The target is a DUF3846 domain-containing protein from Mammaliicoccus sciuri, possibly a single domain of it: MTQVILYDNKTRTFSQVIIPQRDVPYEFMCELLNCEMIELVSLTNDIDIFVDENGLLKEFTDINVLQDLKTGFQHQMTGKMLFVTADEEDGSTVGLSDEQVKYIIDNVVIKTVPAHLFL

The starting binder is a nanobody of 120 residues: QWQLVESGGGLVQAGGSLRLSCTASGFTFELYYMGWYRQTAGNEREWVAGIFPLGGARYADSVKGRFTISRDNAKNTVYLQMNSLKPEDTAVYYCTAERESYWRRGDIYWGQGTPVTVSS

A model of the two together, with the target as the first chain:
């Protein structure tokens, strides 16, 4: 069983998505993120985040401010955010370990705010 | 059990200044987006300012340039420095704490409020 974490900016909630296979297919990630093209943002601890590649070029009403309190990393994104990792041997996108999930819960804060606050 | 306690409100003349403080307990303060709302009688609460866990402040247009939000994570305290006060800033000011919750929608914690009156 493969677990990934999805942040939904509309509901402002994190959710666990269980996948009945080892690998997380590119097309499935696009479906979860509701977009055609995705881009990768690397966090620490081998955690990767996928987002809509063109999210900031589209019309948006809110912005997600992500902060990693352990490392000081900050990033601003729009839309949904998908947390995954990569297999060390073949580089495929795979689900998070329990330790990586705990890292996100303990250290990663996302706050979604109205986009006009960044004008 | 969590708690947010505001202080520093009062009566001040227009053009004056006040500094509000809010001390938190019962939750991990450094993980929370902290903020201030205000409310006049008969109206809905209005967002005033917010500050992210690692810093970075945001303000309502009506207070930009006059108000400054800051936080001291070591003291579990958030501050609102209010300068160049106007009669329309008269309200009850509420401290807030927000964190997006794992598995479900996060809640907003609210203080009891501290009244501010700006006389002309």
């Amino acid at each position: 069983m493969t677990q990934v974490i999805l942040y939904d900016n509309k509901t402002r909630t994190f959710s666990q998505v269980i996948i009945p296979q080892r690998d997380v297919p590119y097309e499935f990630m696009c479906e979860l993120l509701n977009c055609e093209m995705i881009e990768l943002v690397s966090l620490t601890n081998d955690i990767d985040i996928f987002v809509d590649e063109n999210g900031l070029l589209k019309e948006f009403t809110d912005i997600n401010v992500l902060q990693d309190l352990k490392t000081g990393f900050q990033h601003q994104m729009t839309g949904k955010m998908l947390f995954v990792t990569a297999d060390e041997e073949d580089g495929s996108t795979v689900g998070l370990s329990d330790e990586q999930v705990k890292y996100i819960i303990d250290n990663v804060v996302i706050k979604t705010v109205p986009a006009h606050l960044f004008l | 059990q969590w708690q947010l306690v505001e202080s520093g409100g009062g009566l001040v003349q227009a053009g004056g200044s006040l500094r509000l403080s809010c001390t938190a307990s019962g939750f991990t303060f450094e993980l929370y987006y902290m903020g201030w709302y205000r409310q006049t009688a008969g109206n809905e609460r209005e967002w005033v300012a917010g500050i992210f866990p690692l810093g970075g402040a945001r303000y309502a247009d009506s207070v930009k340039g006059r108000f400054t939000i800051s936080r001291d994570n070591a003291k579990n305290t958030v501050y609102l420095q209010m300068n160049s006060l106007k009669p329309e800033d008269t309200a009850v000011y509420y401290c807030t704490a927000e964190r997006e919750s794992y598995w479900r929608r996060g809640d907003i914690y609210w203080g009891q409020g501290t009244p501010v009156t700006v006389s002309s």

The site spans strands, helices and loops of the target. The binder's CDR1 and CDR2 lie against target Leu69, Val109 and their neighbours, framework Trp47 touches target Leu117, and CDR3 reaches across to target Phe14 and Ile105. Residues are numbered sequentially along each chain, without an antibody numbering scheme. All structures and binding effects here are inferred by computation, and none is measured. Each round is compared with the baseline, meaning the best design so far.

Round 1 tests R58F in CDR2, where Arg58 rests against target Leu117 and Phe118. The mutation is predicted to enhance affinity and joins the baseline. Phe58 touches the same pair, and an uncharged ring probably suits these hydrophobic partners better than arginine does. Elsewhere, binder Phe52 picks up target Gln67, and binder Glu100 loses its salt bridge to target Lys111.

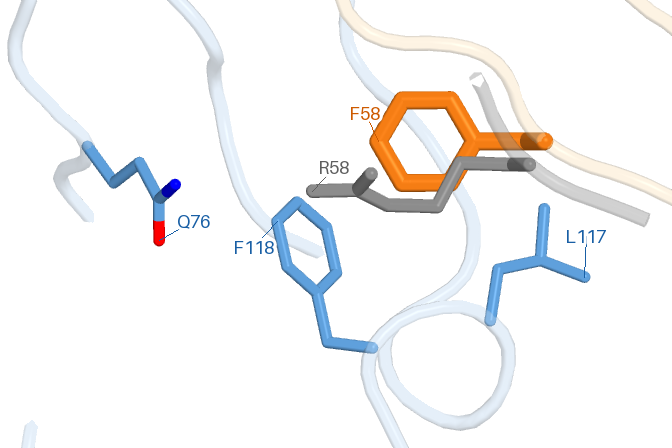
R58F beside target Gln76, Leu117 and Phe118, with the old side chain in gray, the new one in orange and target residues in blue. Only one of the repeated predictions is pictured each time, with dashes for its possible hydrogen bonds; a bond that most other predictions lack is treated as absent in the text.

Round 2 tests Y33E in CDR1, where Tyr33 lies against target Lys111. The modelled complex is likely far looser than with the baseline, which stays unchanged. The variant cannot be placed reliably on the target. Glutamate might seem a natural partner for lysine, but the result suggests that a ring against the lysine's hydrocarbon stem matters more here than an opposite charge.

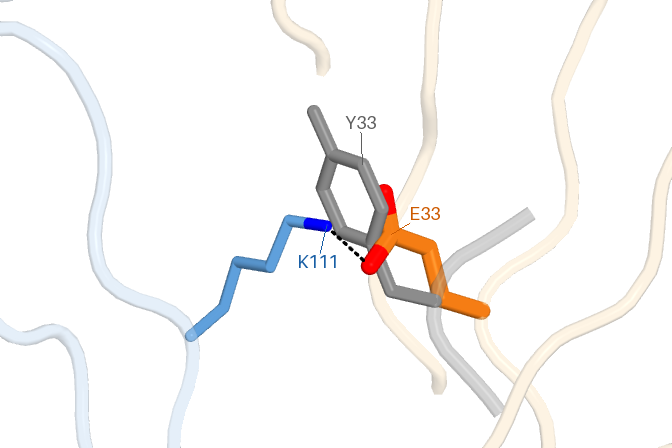
Y33E beside target Lys111.

Round 3 tests Y102L in CDR3, where Tyr102 touches target Ile5, Phe14, Val101 and Ile105. Relative to the baseline, this is predicted to benefit binding, and it is carried forward. Leu102 keeps all these partners except Val101. A smaller side chain without a hydroxyl may settle more easily into this nonpolar patch.

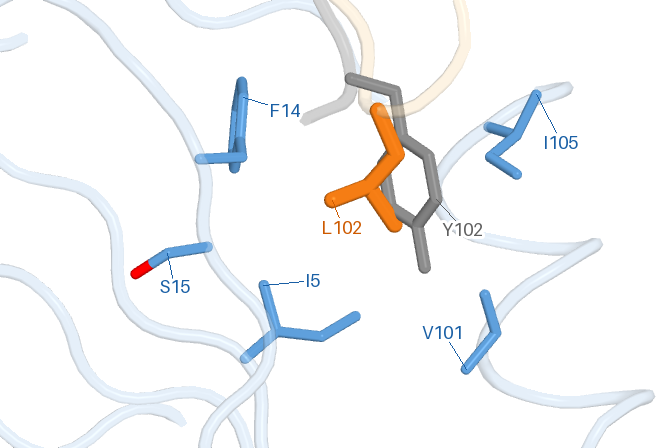
Y102L among target Ile5, Phe14, Ser15, Val101 and Ile105.

Round 4 tests G56L in CDR2, where Gly56 has no consistent contact with the target. It would seem that the mutation leaves predicted affinity higher, so it is kept. Leu56 reaches target Val65, and this added hydrophobic contact plausibly outweighs losses nearby, including a backbone hydrogen bond from binder Gly55 to target Gln67. Binder Glu100 also comes to rest on target Arg12.

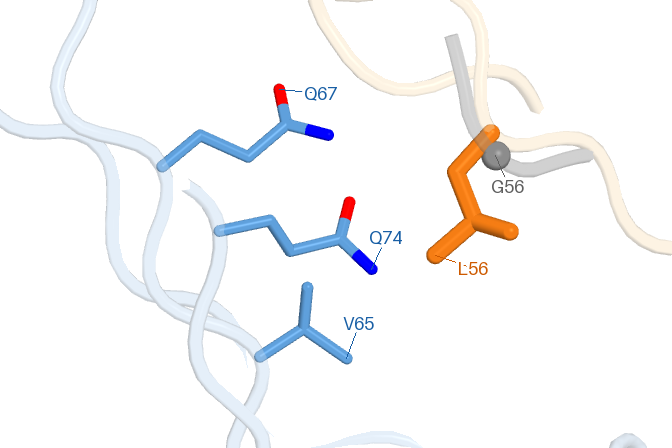
G56L near target Val65, Gln67 and Gln74.

Round 5 tests E30S in CDR1, where Glu30 only grazes target Leu69. The computed effect is roughly affinity-neutral, and the baseline keeps Glu30. Ser30 is just as marginal a contact, which probably explains the indifference. Binder Glu100 stops packing against target Arg12, at no evident cost.

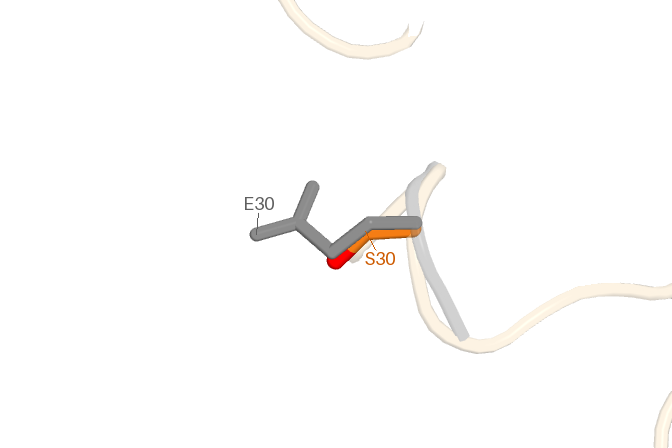
E30S, with no target residue close enough to be drawn.

Round 6 combines L54F, F58K and E100A. Leu54 makes a backbone hydrogen bond to target Gln67 and lies against Gln67, Leu69 and Gly72, while Phe58 covers target Leu117 and Phe118. Glu100 hydrogen-bonds to target Tyr7 and forms a salt bridge with target Arg12. The complex is expected to be far looser than with the baseline, and none of the mutations is kept. No dependable binding pose emerges. Placing a charge on a hydrophobic patch, enlarging residue 54 and removing polar bonds could each contribute, but their effects cannot be separated.

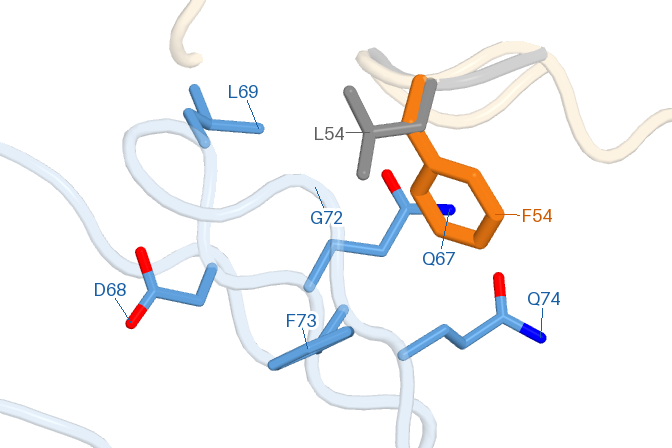
L54F, with the variant laid onto the earlier design's pose, near target Gln67, Leu69, Gly72 and Gln74.

Round 7 combines E30D, L54M and L102I. Glu30 brushes target Leu69, Leu54 sits on target Gln67, Leu69 and Gly72, and Leu102 now touches target Ile5, Phe14, Ile104 and Ile105. Together the mutations are predicted to be beneficial for binding, and all enter the baseline.

Asp30 and Met54 keep their predecessors' contacts, whereas Ile102 trades target Ile105 for Val101. Binder Leu31 also gains target Asn107, and binder Arg99 gains a hydrogen bond to the backbone of target Val108. Better seating of CDR3 is a reasonable inference, although no single mutation can take the credit.

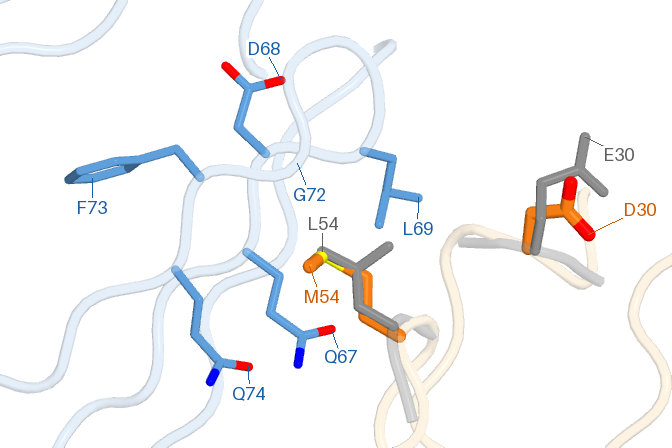
L54M and E30D, shown with target Gln67, Asp68, Leu69, Gly72, Phe73 and Gln74.

Round 8 combines L31Y, L56Y and W103Q, one in each CDR. Leu31 touches target Leu69, Asp106 and Asn107, Leu56 touches target Val65, and Trp103 leans on target Gln16. This set appears to leave modelled affinity much lower, and the baseline stands. Tyr31 retains only Leu69, Tyr56 extends from Val65 to target Gln74 and Phe118, and Gln103 shifts to target Ile105. Binder Arg99 loses its bond to target Val108, and binder Ile102 loses target Val101. The bulkier tyrosines may displace the binder, or the tryptophan may be missed.

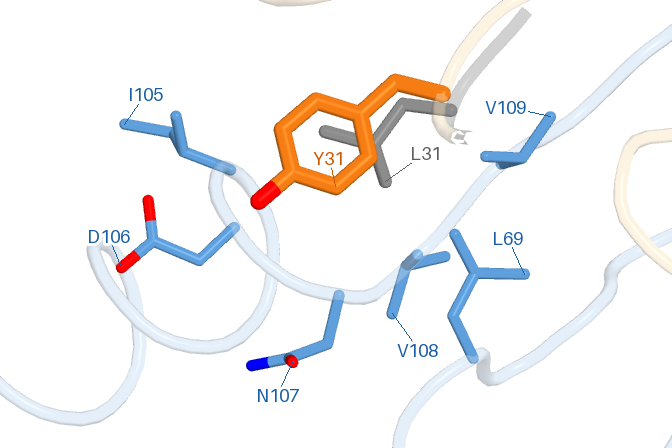
L31Y near target Leu69 and the stretch from Ile105 to Val109.

Round 9 tests D30R, where Asp30 makes only glancing contact with target Leu69. The prediction is essentially affinity-neutral, so Asp30 stays. Arg30 hydrogen-bonds to the backbone of target Asp106, while binder Leu31 loses target Leu69. These changes may cancel, or a bond at the exposed rim may be worth little. As with serine, the charge at this position seems unimportant.

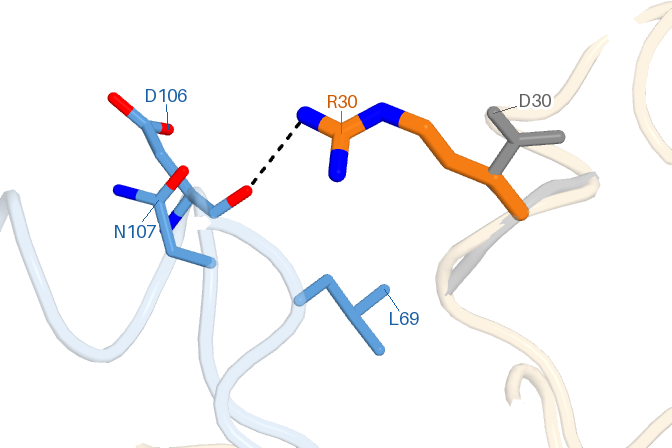
D30R near target Leu69, Asp106 and Asn107.

Round 10 tests M54Y. Met54 lies against target Gln67, Leu69 and Gly72, with a backbone hydrogen bond to Gln67. The predicted complex is much looser than with the baseline, and the mutation is dropped. Tyr54 keeps those contacts, adds target Gln74 and hydrogen-bonds to the backbone of target Asp68 and Leu69, so the local contacts do not explain the result. Binder Ile102 does lose target Val101, hinting that accommodating a rigid ring disturbs the fit elsewhere.

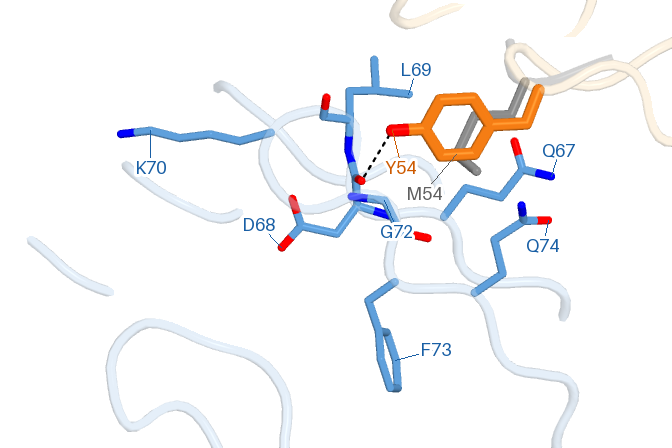
M54Y beside target Gln67, Asp68, Leu69, Gly72 and Gln74.

Round 11 tests R99L in CDR3, where Arg99 hydrogen-bonds to the backbone of target Ile105 and Val108. The mutation is computed to be detrimental to binding, and Arg99 remains. Leu99 finds no lasting partner, and binder Ile102 loses target Val101, although binder Phe52 gains target Val109. Arginine probably serves by donating hydrogen bonds to carbonyls near the end of a target helix, which a leucine side chain cannot do.

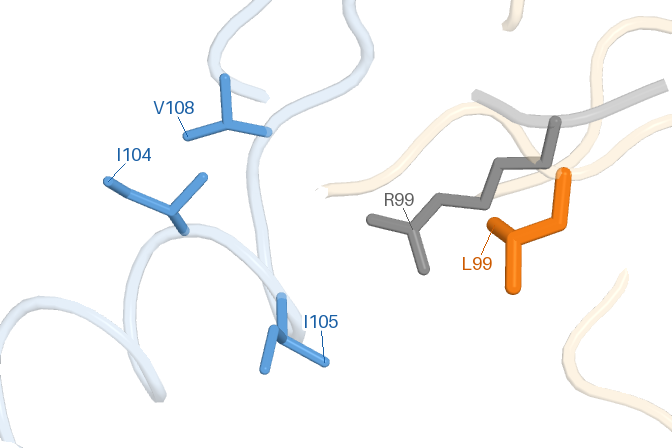
R99L near target Ile104, Ile105 and Val108.

Round 12 tests M54L, returning leucine to the spot where Met54 meets target Gln67, Leu69 and Gly72. It would seem that predicted affinity stays about where it was, and the baseline keeps Met54. Leu54 makes the same contacts, including the backbone hydrogen bond. The two nonpolar side chains look interchangeable, suggesting that the gain in round 7 owes little to L54M.

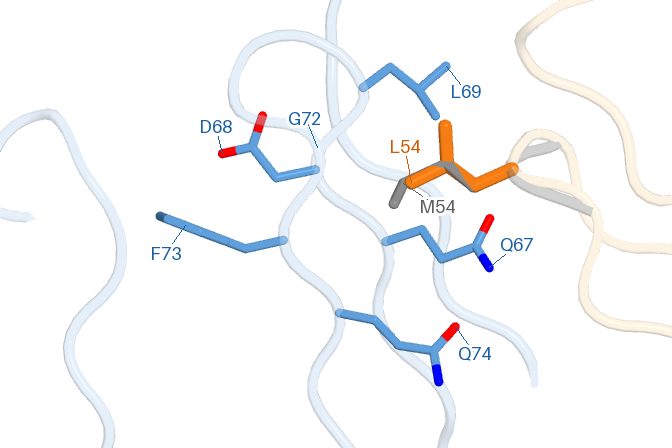
M54L beside target Gln67, Leu69, Gly72 and Gln74.

Round 13 tests Y33E on the present baseline, in which Tyr33 still rests on target Lys111. The mutation is predicted to be strongly affinity-reducing and is not adopted. As in round 2, the variant has no reliable placement. The changes accepted since then apparently cannot compensate for replacing this ring with a short, charged side chain.

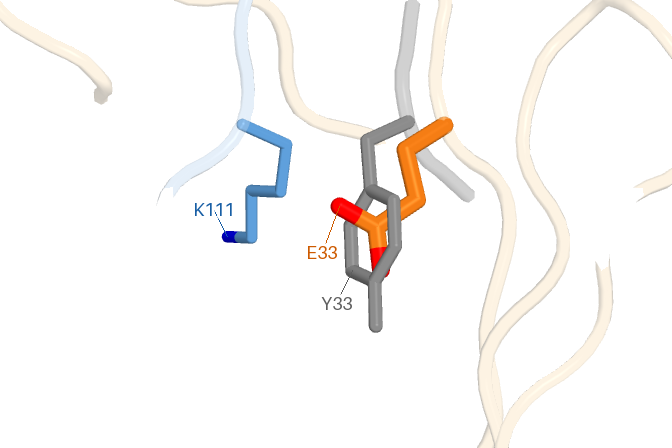
Y33E next to target Lys111.

Round 14 tests F58I, where Phe58 covers target Leu117 and Phe118. The modelled complex is likely looser than with the baseline, so Phe58 stays. Ile58 touches both partners and adds target Val113, while binder Leu56 gains Phe118. Having more neighbours need not mean fitting better, and a flat ring may match this surface more closely than a branched chain.

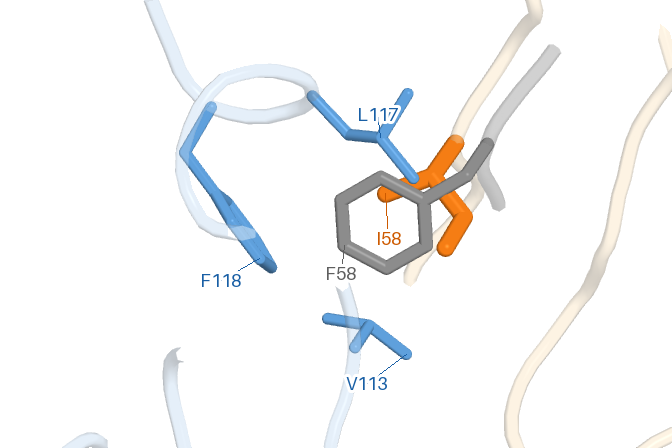
F58I beside target Val113, Leu117 and Phe118.

Round 15 tests L31N in CDR1, where Leu31 spans target Leu69, Asp106 and Asn107. Relative to the baseline, it is expected to be highly detrimental to binding, and it is set aside. Asn31 holds only Leu69. Binder Ile102 and Trp103 lose target Val101 and Gln16 respectively, while binder Lys64 gains target Leu119. Tyrosine at position 31 also gives up Asp106 and Asn107 in round 8, so both the shape and the nonpolar character of leucine may help seat the binder.

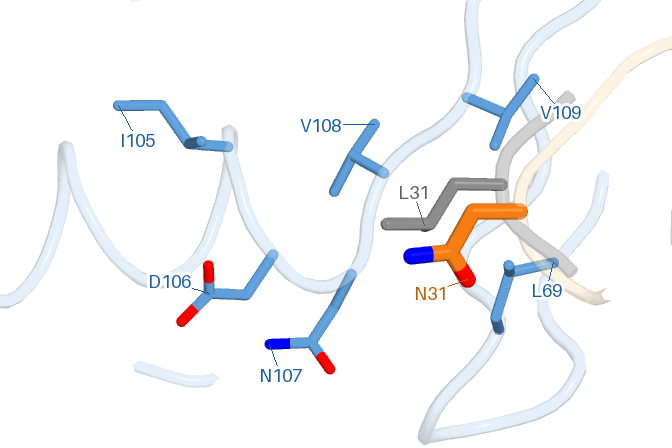
L31N near target Leu69, Asp106, Asn107 and Val109.

Round 16 tests L56V, where Leu56 reaches target Val65. The mutation appears to leave computed affinity far lower, and Leu56 is retained. Val56 misses Val65 and merely skims target Gln67 and Gln74, and binder Leu31 loses target Leu69. Like glycine, valine is probably too short to bridge the gap, so hydrophobicity alone seems insufficient.

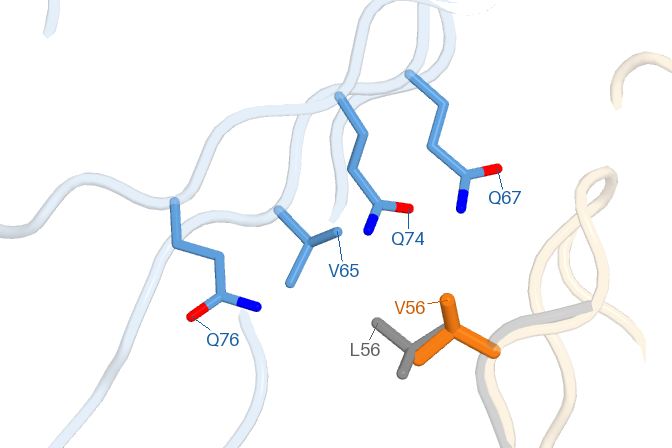
L56V near target Val65, Gln67, Gln74 and Gln76.

Round 17 combines P53I, M54F and E100A. Pro53 sits against target Leu69 and Val109, and Met54 against target Gln67, Leu69 and Gly72. Glu100 now only brushes target Arg12, Phe14 and Ile110. The combination is modelled as strongly affinity-reducing, and the baseline is unchanged. There is no trustworthy pose from which to read contacts. Removing proline may alter the shape of CDR2, and a penalty for a ring at 54 would agree with round 10, but none of these mutations is tested alone.

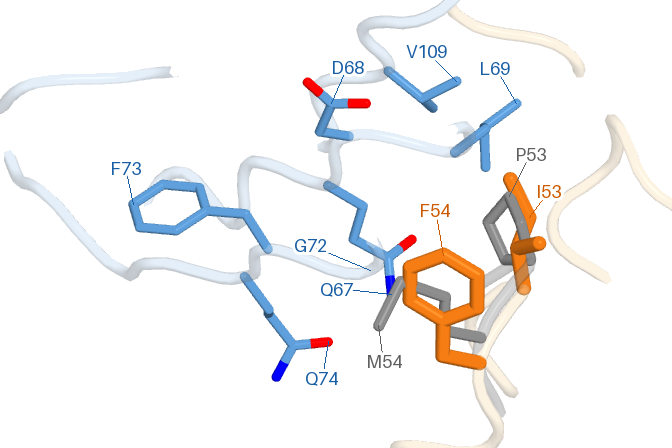
M54F and P53I near target Gln67, Leu69, Gly72, Gln74 and Val109.

Round 18 tests R99F, replacing the arginine that bonds to the backbone of target Ile105 and Val108. The complex is predicted to be looser than with the baseline, which keeps Arg99. Phe99 and binder Phe52 both meet target Val109. Binder Glu100 gains a backbone hydrogen bond with target Ile110 and a salt bridge with target Lys111, while binder Ile102 loses target Val101. As with leucine, the new contacts apparently fail to replace the arginine's hydrogen bonds.

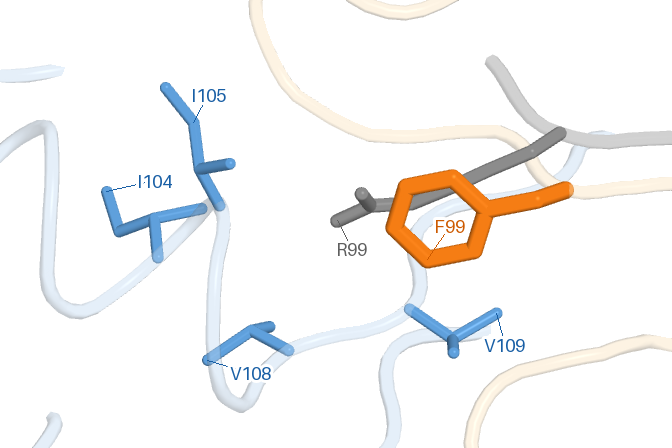
R99F near target Ile104, Ile105, Val108 and Val109.

Round 19 tests F58Y, adding a hydroxyl to the ring that lies on target Leu117 and Phe118. This is predicted to be very detrimental to binding, and Phe58 is kept. Tyr58 retains both partners and adds target Val113, so the contacts offer no clear explanation. One possibility is that the hydroxyl must shed water in a nonpolar setting without gaining a hydrogen bond in return.

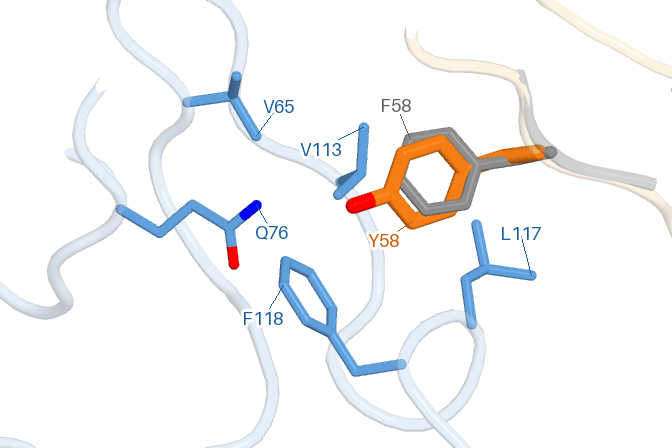
F58Y among target Val65, Gln76, Val113, Leu117 and Phe118.

The best design overall is the baseline established in round 7, which is predicted to bind far better than the start. It differs from the start by E30D, L54M, G56L, R58F and Y102I, giving this sequence: QWQLVESGGGLVQAGGSLRLSCTASGFTFDLYYMGWYRQTAGNEREWVAGIFPMGLAFYADSVKGRFTISRDNAKNTVYLQMNSLKPEDTAVYYCTAERESIWRRGDIYWGQGTPVTVSS

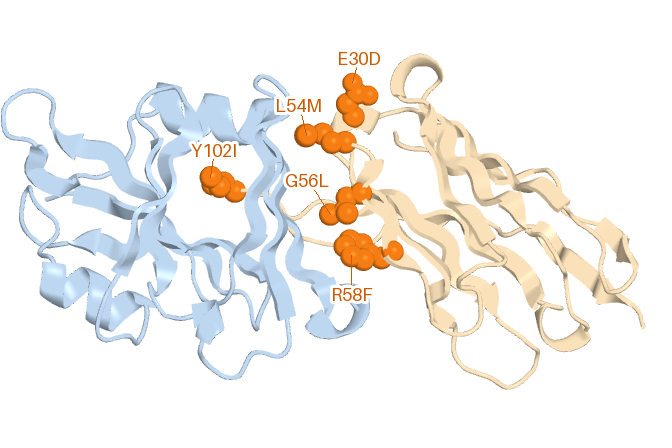
The whole final complex, with the target in pale blue, the binder in pale orange and the side chains that differ from the start as orange spheres.

For this target, the predictions favor nonpolar side chains of closely matched size and shape. In CDR2, they favor phenylalanine at 58 against target Leu117 and Phe118, leucine at 56 to reach target Val65, and methionine or leucine at 54 beside target Gln67 and Leu69. In CDR1, they favor Leu31 across target Leu69, Asp106 and Asn107, and Tyr33 against target Lys111. In CDR3, they favor an aliphatic residue at 102 in the patch around target Ile5 and Phe14, with Arg99 supplying hydrogen bonds to the target backbone. Binder Trp47, Phe52, Pro53, Glu98 and Trp103 also line the interface, but their individual contributions are untested. Position 30 tolerates varied polar side chains.

On the binder, the predictions argue against glutamate at 33, asparagine at 31, an aromatic ring at 54, a short side chain at 56, and hydrophobic replacements at 99. At 58, they disfavor a positive charge, an added hydroxyl or isoleucine in place of the ring. Several of these variants touch additional target residues and still rank lower, so a new contact should be judged by how well its chemistry and shape suit the site.